A tyrosine on one strand of the target, a DUF6957 domain-containing protein from Gammaproteobacteria, lay among several threonines at one end of the site occupied by a 68-residue minibinder. All structures and outcomes described here were computed by comparing predicted complexes, and none was measured.

Target sequence: MNIEEFLDQTDRVFNDEGIPCDFGCSQHSIPTMIEYVKNNLSPYPYTVVSGWKWIDIDVSKEIKEDLKKYGFKPCALFARKVIDAERMRRFNSVRTTLLQGFHNNCIFLTQNTAYILCGPGKRVSINSRVFSSLMG

Starting binder sequence: MDRVFPKATEEELDEYYRRLLEQAYREYKKEGDLEGYRRFARKARRQKRRIKEKKIDFSALLHALPLQ

Modelled complex:
């Protein structure tokens, strides 16, 4: 992986730029979205986040179809701030695993958690090698 | 598994970029491309400045870098 490519693409994830994205809900709507998660997406815990970045992961068509067979899309979320979390409240940021489902224009469901996207966010694309280096 | 990050310090940010610039210098010097290194360094310093000025939480970045 080229070091300049690494610098450029990690910058995409961590700056406040990107394609404006109309996903997300107002802070006023958060209680309603929490109820939605509890009633429709049990047993997933909810986590409310802000300053979020939707990450499209550039993968081959073959990999995209393989992920789809297992119920995943090549998308992940980076969020700069956790506002509220069902299990813990002492975090600054989160990086998710792959998207399984997206509900109500604001609920990003991963294998572990239903993320409620509060407020505006941005959307970016990075290659799979850079994404792999960002995985914990 | 999803990963949650504690807040990183400015000292950690400075150390991350110091190591990144050292690695870039070695790679660009190996290619004989000092102008490429200068361009990289400008980008890296601008990125670091933005993170500091906008108080961006960069903790995930510290864990992302497997430098060679």
């Amino acid at each position: 992986m080229n070091i300049e490519e690494f610098l450029d693409q990690t910058d995409r994830v961590f700056n406040d730029e990107g394609i404006p994205c109309d996903f997300g809900c107002s802070q006023h709507s958060i209680p309603t979205m929490i109820e939605y998660v509890k009633n429709n997406l049990s047993p997933y815990p909810y986590t409310v986040v802000s300053g979020w970045k939707w990450i499209d992961i550039d993968v081959s068509k073959e990999i995209k179809e393989d992920l789809k067979k297992y119920g995943f899309k090549p998308c992940a979320l980076f969020a700069r701030k956790v506002i509220d979390a069902e299990r813990m409240r002492r975090f600054n940021s989160v990086r998710t695993t792959l998207l399984q489902g997206f509900h109500n224009n604001c609920i990003f469901l991963t294998q572990n958690t239903a993320y409620i996207l509060c407020g505006p966010g941005k959307r970016v694309s990075i290659n799979s090698r850079v994404f792999s280096s960002l995985m914990g | 598994m999803d990963r949650v990050f504690p807040k990183a310090t400015e000292e950690e940010l400075d150390e991350y970029y110091r190591r990144l610039l050292e690695q870039a210098y070695r790679e660009y010097k190996k290619e004989g491309d000092l102008e490429g290194y200068r361009r990289f360094a400008r980008k890296a310093r601008r990125q670091k400045r933005r993170i500091k000025e906008k108080k961006i939480d960069f903790s995930a970045l510290l864990h992302a870098l497997p430098l060679q």

Initially, binder Asp2 was hydrogen-bonded to that tyrosine, Tyr115, and to target Thr97 and Thr110. Binder residues 3 to 5 paired with the target strand spanning Ser93 to Arg95. The binder's helices met target Ile3, Leu7 and nearby acidic residues, while its C-terminal loop reached target Phe14 and Leu134.

The D2L and F40N substitutions together seemed to hurt predicted binding severely. They removed the binder's hydrogen-bonding aspartate and a helix 2 ring that had rested against target Ile3, Glu4 and Leu7. The variant could not be placed reliably, and the two effects were inseparable.

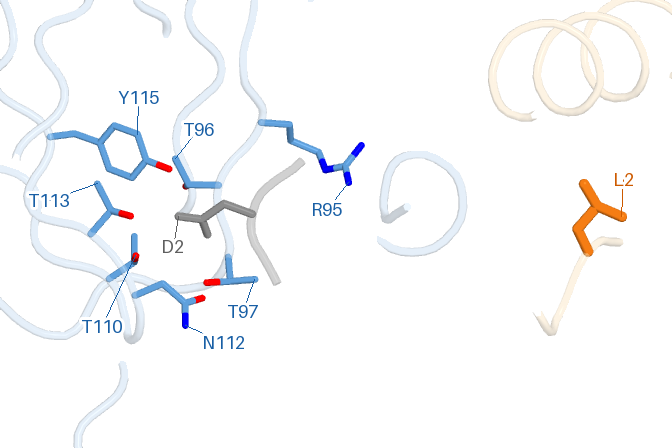
D2L overlaid on the earlier pose near target Thr97, Thr110 and Tyr115, with the old side chain gray, the new one orange and target residues blue. Only one of the repeated predictions is pictured each time, with dashes for its possible hydrogen bonds; only those that persist from model to model count as bonds in the text.

Compared with the starting design, the binder carrying V4Y and L67Y showed a gain in predicted affinity and became the incumbent. Binder Val4 had touched only target Val94, whereas the tyrosine also reached Val82, Met88 and Phe91 and hydrogen-bonded to Thr47 and Tyr115. In the binder's tail, Tyr67 newly engaged target Ile3 and the Met1 backbone. Either ring may have helped by covering more nonpolar surface.

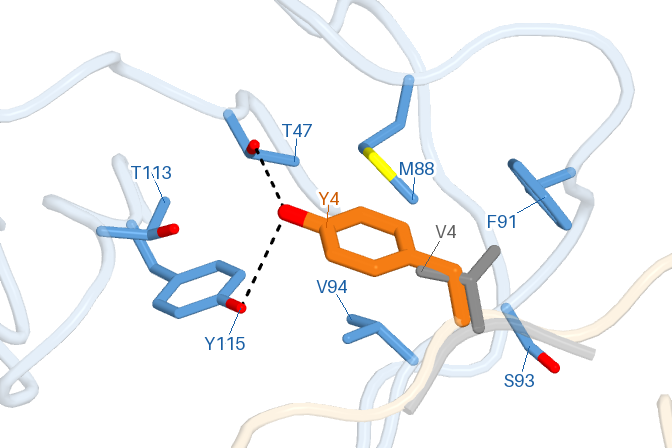
V4Y among target Thr47, Met88, Phe91, Val94 and Tyr115.

The Y4D and K43Y variant was predicted to bind far more weakly than the incumbent, and yielded no dependable pose. A carboxylate probably suited the largely nonpolar surroundings of binder position 4 poorly, but the helix 2 lysine that had paired with target Glu4 and Asp8 was also gone.

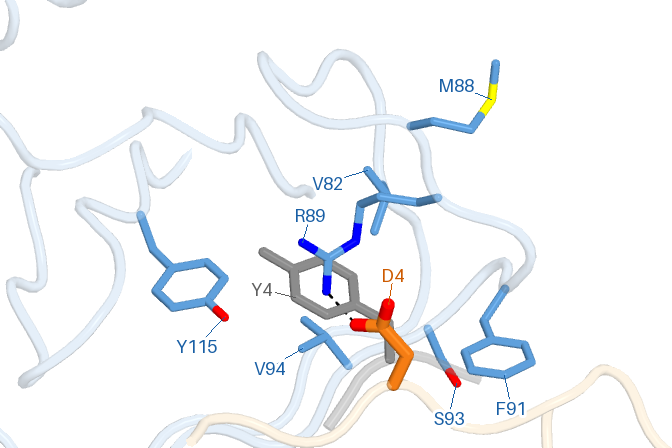
Y4D beside target Val82, Met88, Phe91 and Tyr115.

The D2H substitution alone appeared to damage modelled binding greatly. Histidine hydrogen-bonded to target Arg89 and Tyr115 but gave up Thr97 and Thr110, and binder Tyr4 lost target Thr47 and Val82. A compact carboxylate evidently fitted this cluster of hydrogen-bond donors better than an imidazole did.

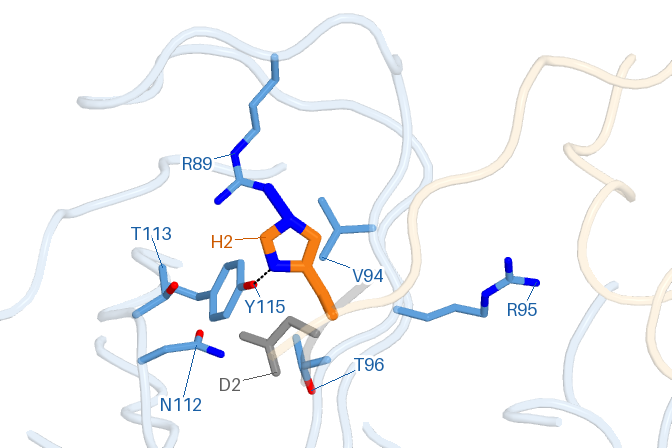
D2H with target Arg89, Val94 and Tyr115.

Relative to the incumbent, the binder carrying F5W and A60Q showed a large loss of computed affinity. The tryptophan stayed against target Arg95 but lacked the backbone hydrogen bond to Ser93, while the loop glutamine added Arg95 to its contacts with target Phe14 and Phe78. The extra bulk of either residue may have disturbed strand pairing.

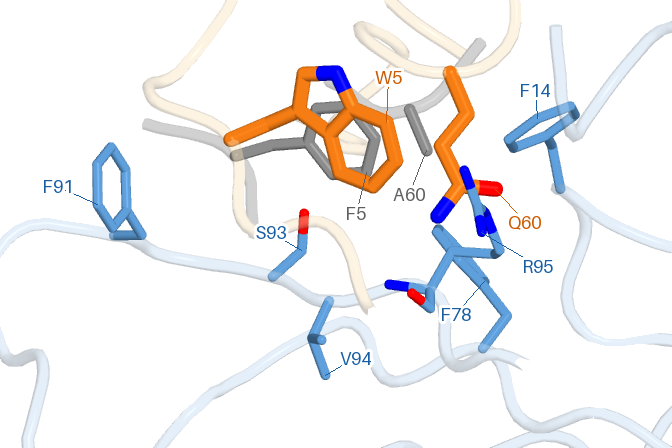
F5W and A60Q near target Phe14, Phe78, Ser93 and Arg95.

The Y28F variant was about equal to the incumbent in predicted binding and was not retained. This helix 1 ring still lay against target Ile3 and now touched Glu4, suggesting that the hydroxyl had contributed little.

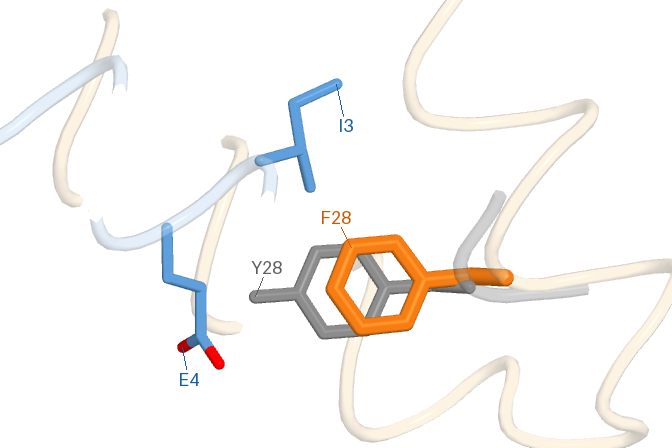
Y28F beside target Ile3 and Glu4.

The D2R and S59E pair seemed to weaken predicted binding sharply. The long, cationic arginine kept none of the aspartate's contacts, the pose shifted, and binder Arg3 lost its backbone pairing with target Arg95. Binder position 59 only grazed the target before and after, making D2R the likelier cause.

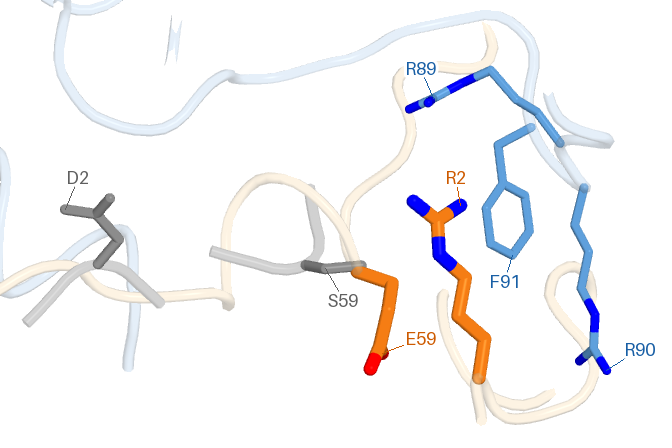
D2R and S59E near target Arg89, Arg90 and Phe91, with the earlier binder overlaid on the new pose.

Against the incumbent, the binder carrying A64R and L65M lost predicted affinity. The arginine hydrogen-bonded to the backbone of target Ser133, but the methionine found no lasting partner, and binder Tyr67 lost its bond to target Met1. The binder's loop may have accommodated the longer side chains at the expense of other contacts.

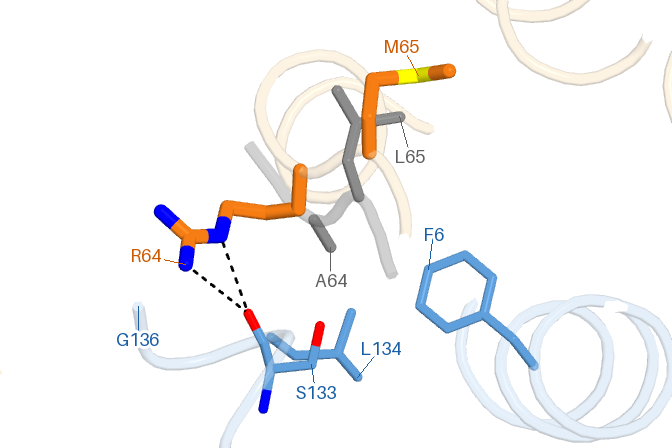
A64R and L65M with target Phe6, Ser133, Leu134 and Gly136.

The D2Y and A64F variant was computed to be a much weaker binder than the incumbent. Binder Tyr2 exchanged the aspartate's network for target Arg89, Asn112 and Thr113, and backbone pairing with target Arg95 again broke. Binder Phe64 touched target Gly136 in place of Leu134. The resemblance to D2H implicated position 2 without excluding position 64.

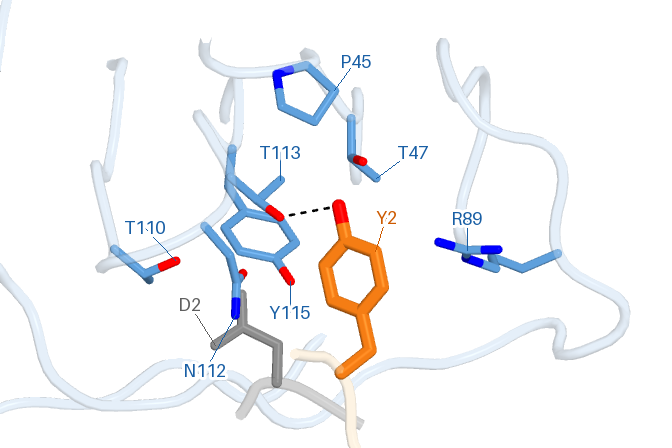
D2Y among target Arg89, Thr110, Asn112, Thr113 and Tyr115.

The E31R substitution seemed to help predicted binding and was carried forward. The helix 1 glutamate had made no persistent contact, whereas arginine formed a salt bridge with target Glu4. That residue also gained a hydrogen bond from binder Tyr28, although it lost its bridge to binder Lys43. Reversing the charge plausibly complemented the acidic target helix.

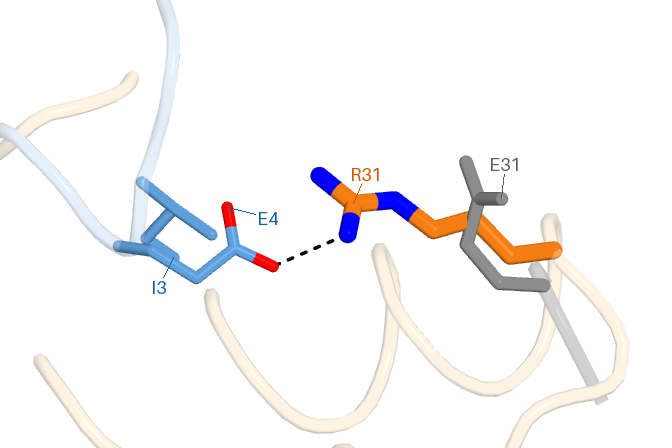
E31R beside target Ile3 and Glu4.

Compared with this new incumbent, the binder carrying F40L and R50K, both in helix 2, showed lower expected affinity. Leucine still met target Ile3 and Leu7, and lysine still paired with target Asp11, but the bridge from binder Arg31 to target Glu4 disappeared. That indirect loss may have mattered, though it could not be traced to either substitution.

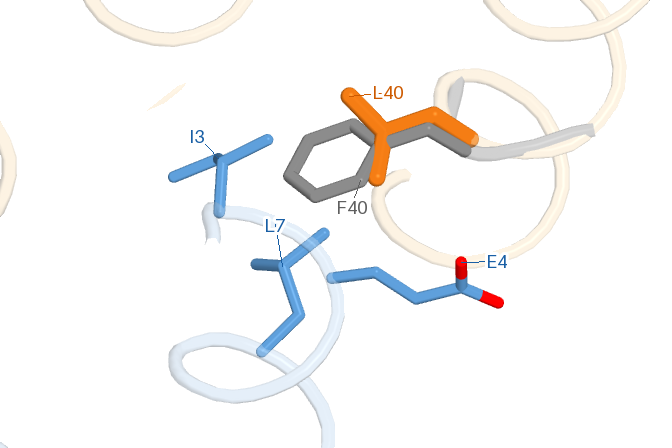
F40L with target Ile3, Glu4 and Leu7.

The K7D and Y28I variant was a far weaker predicted binder than the incumbent. The loop aspartate gained a hydrogen bond to target Asn92 as binder Asp57 lost its own. Isoleucine remained against target Ile3 and Glu4 without the tyrosine's hydrogen bond. Since Y28F had been tolerated, the missing ring or the new charge seemed more suspect than the missing hydroxyl.

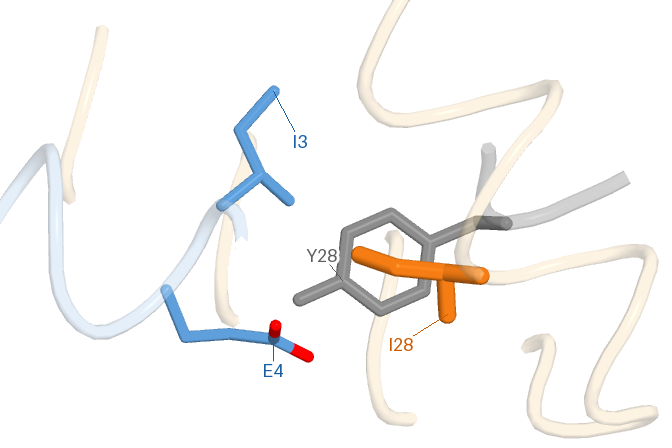
Y28I next to target Ile3 and Glu4.

The Y28F and I56V substitutions appeared to do little to modelled binding, and the incumbent stood. Binder position 28 lost its hydrogen bond to target Glu4, and the shorter loop residue kept target Arg80 while releasing Phe14 and Asn15. Those lost contacts were apparently dispensable here.

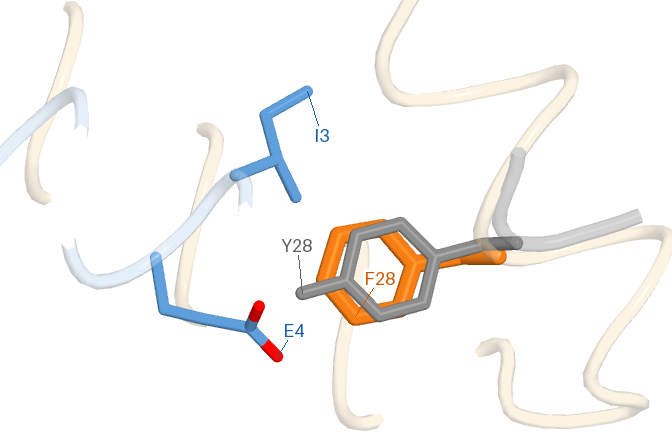
Y28F with target Ile3 and Glu4.

Relative to the incumbent, the binder carrying Y4W and H63V showed essentially unchanged predicted affinity and was not adopted. Tryptophan lost target Thr47 and Tyr115 but still covered Val82, Met88, Phe91 and Val94, while the loop valine touched target Gly136. Unless the valine compensated, aromatic bulk probably mattered more than hydrogen bonding at binder position 4.

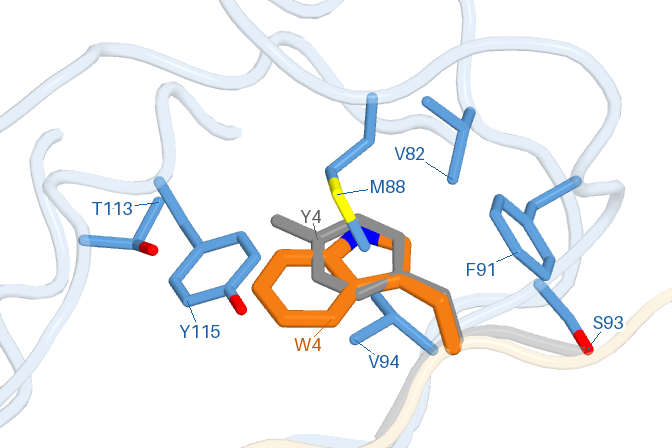
Y4W among target Val82, Met88, Phe91 and Val94.

The A64V and P66K variant was expected to bind much more weakly than the incumbent. Valine preserved the contacts with target Ser133 and Leu134, but lysine abandoned those that proline had made with target Ile3 and Phe6. Losing a rigid, nonpolar loop residue was a plausible cause, although valine's branching may have contributed.

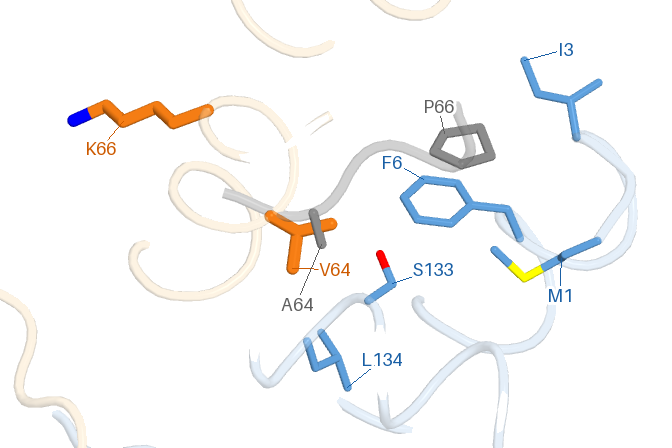
A64V and P66K near target Ile3, Phe6, Ser133 and Leu134.

The K54G and A64N pair seemed to hurt computed binding badly. Binder Lys54 had only brushed target Asp16, and glycine scarcely reached target Arg80; the asparagine kept target Leu134 but not Ser133. These small local differences did not explain the size of the drop, though glycine may have loosened binder helix 2.

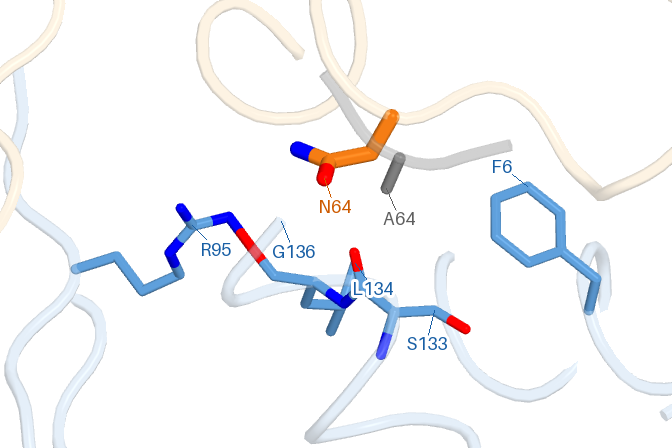
A64N beside target Ser133, Leu134 and Gly136.

Against the incumbent, the binder carrying F5Y and P6L gained predicted affinity, and both substitutions were kept. The tyrosine preserved backbone pairing with target Asn92 and Ser93 and added a hydrogen bond to Arg95, while leucine took over proline's contact with target Phe91. The new bond may have helped, but neither substitution was tested alone.

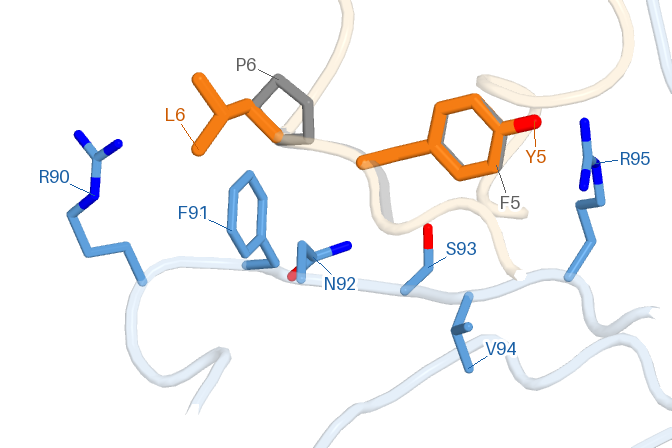
F5Y and P6L along target Phe91, Asn92, Ser93 and Arg95.

The L61F and Y67N variant was modelled as a far weaker binder than the updated incumbent. Phenylalanine kept target Phe14 and traded Thr10 for Val13, Phe78 and Leu134, while asparagine lost the tyrosine's hold on target Met1 and Ile3. A released tail, a crowded binder loop or both could have been responsible.

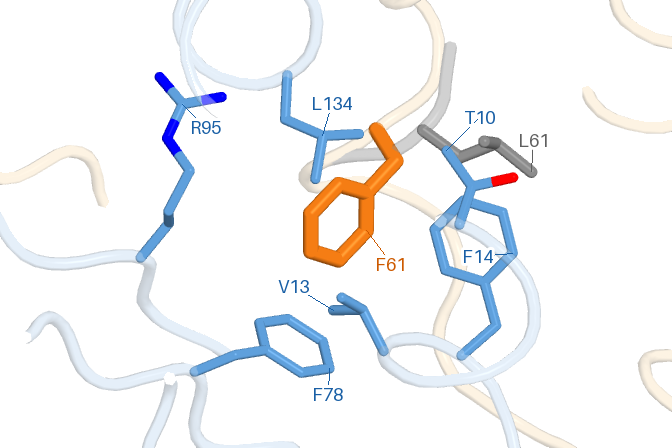
L61F among target Thr10, Val13, Phe14, Phe78 and Leu134.

The best design combined V4Y, F5Y, P6L, E31R and L67Y. It was predicted to bind far better than the starting design, with a confidently modelled interface.

Final binder sequence: MDRYYLKATEEELDEYYRRLLEQAYREYKKRGDLEGYRRFARKARRQKRRIKEKKIDFSALLHALPYQ

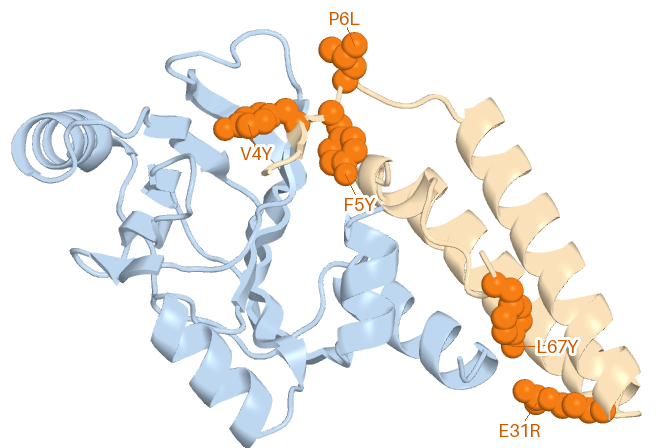
The final complex, with the target pale blue, the binder pale orange and side chains that differ from the start as orange spheres.

Overall, the predictions favored a short binder strand paired with target Asn92 to Arg95, anchored by aspartate at binder position 2 and a large aromatic residue at 4, and followed by tyrosine and leucine at 5 and 6. Along the target's N-terminal helix, they favored binder Arg31 opposite target Glu4, with binder Phe40, Lys43 and Arg50 retained and either tyrosine or phenylalanine at 28. In the binder's C-terminal loop, the preferred set was Leu61, a small Ala64, Pro66 and Tyr67.

The clearest thing to avoid was replacing binder Asp2. Variants with aspartate at binder position 4, tryptophan at 5, isoleucine at 28, glycine at 54, larger residues at 64, or polar replacements at 66 and 67 also fared poorly in the predictions, although each of those cautions rested on paired substitutions.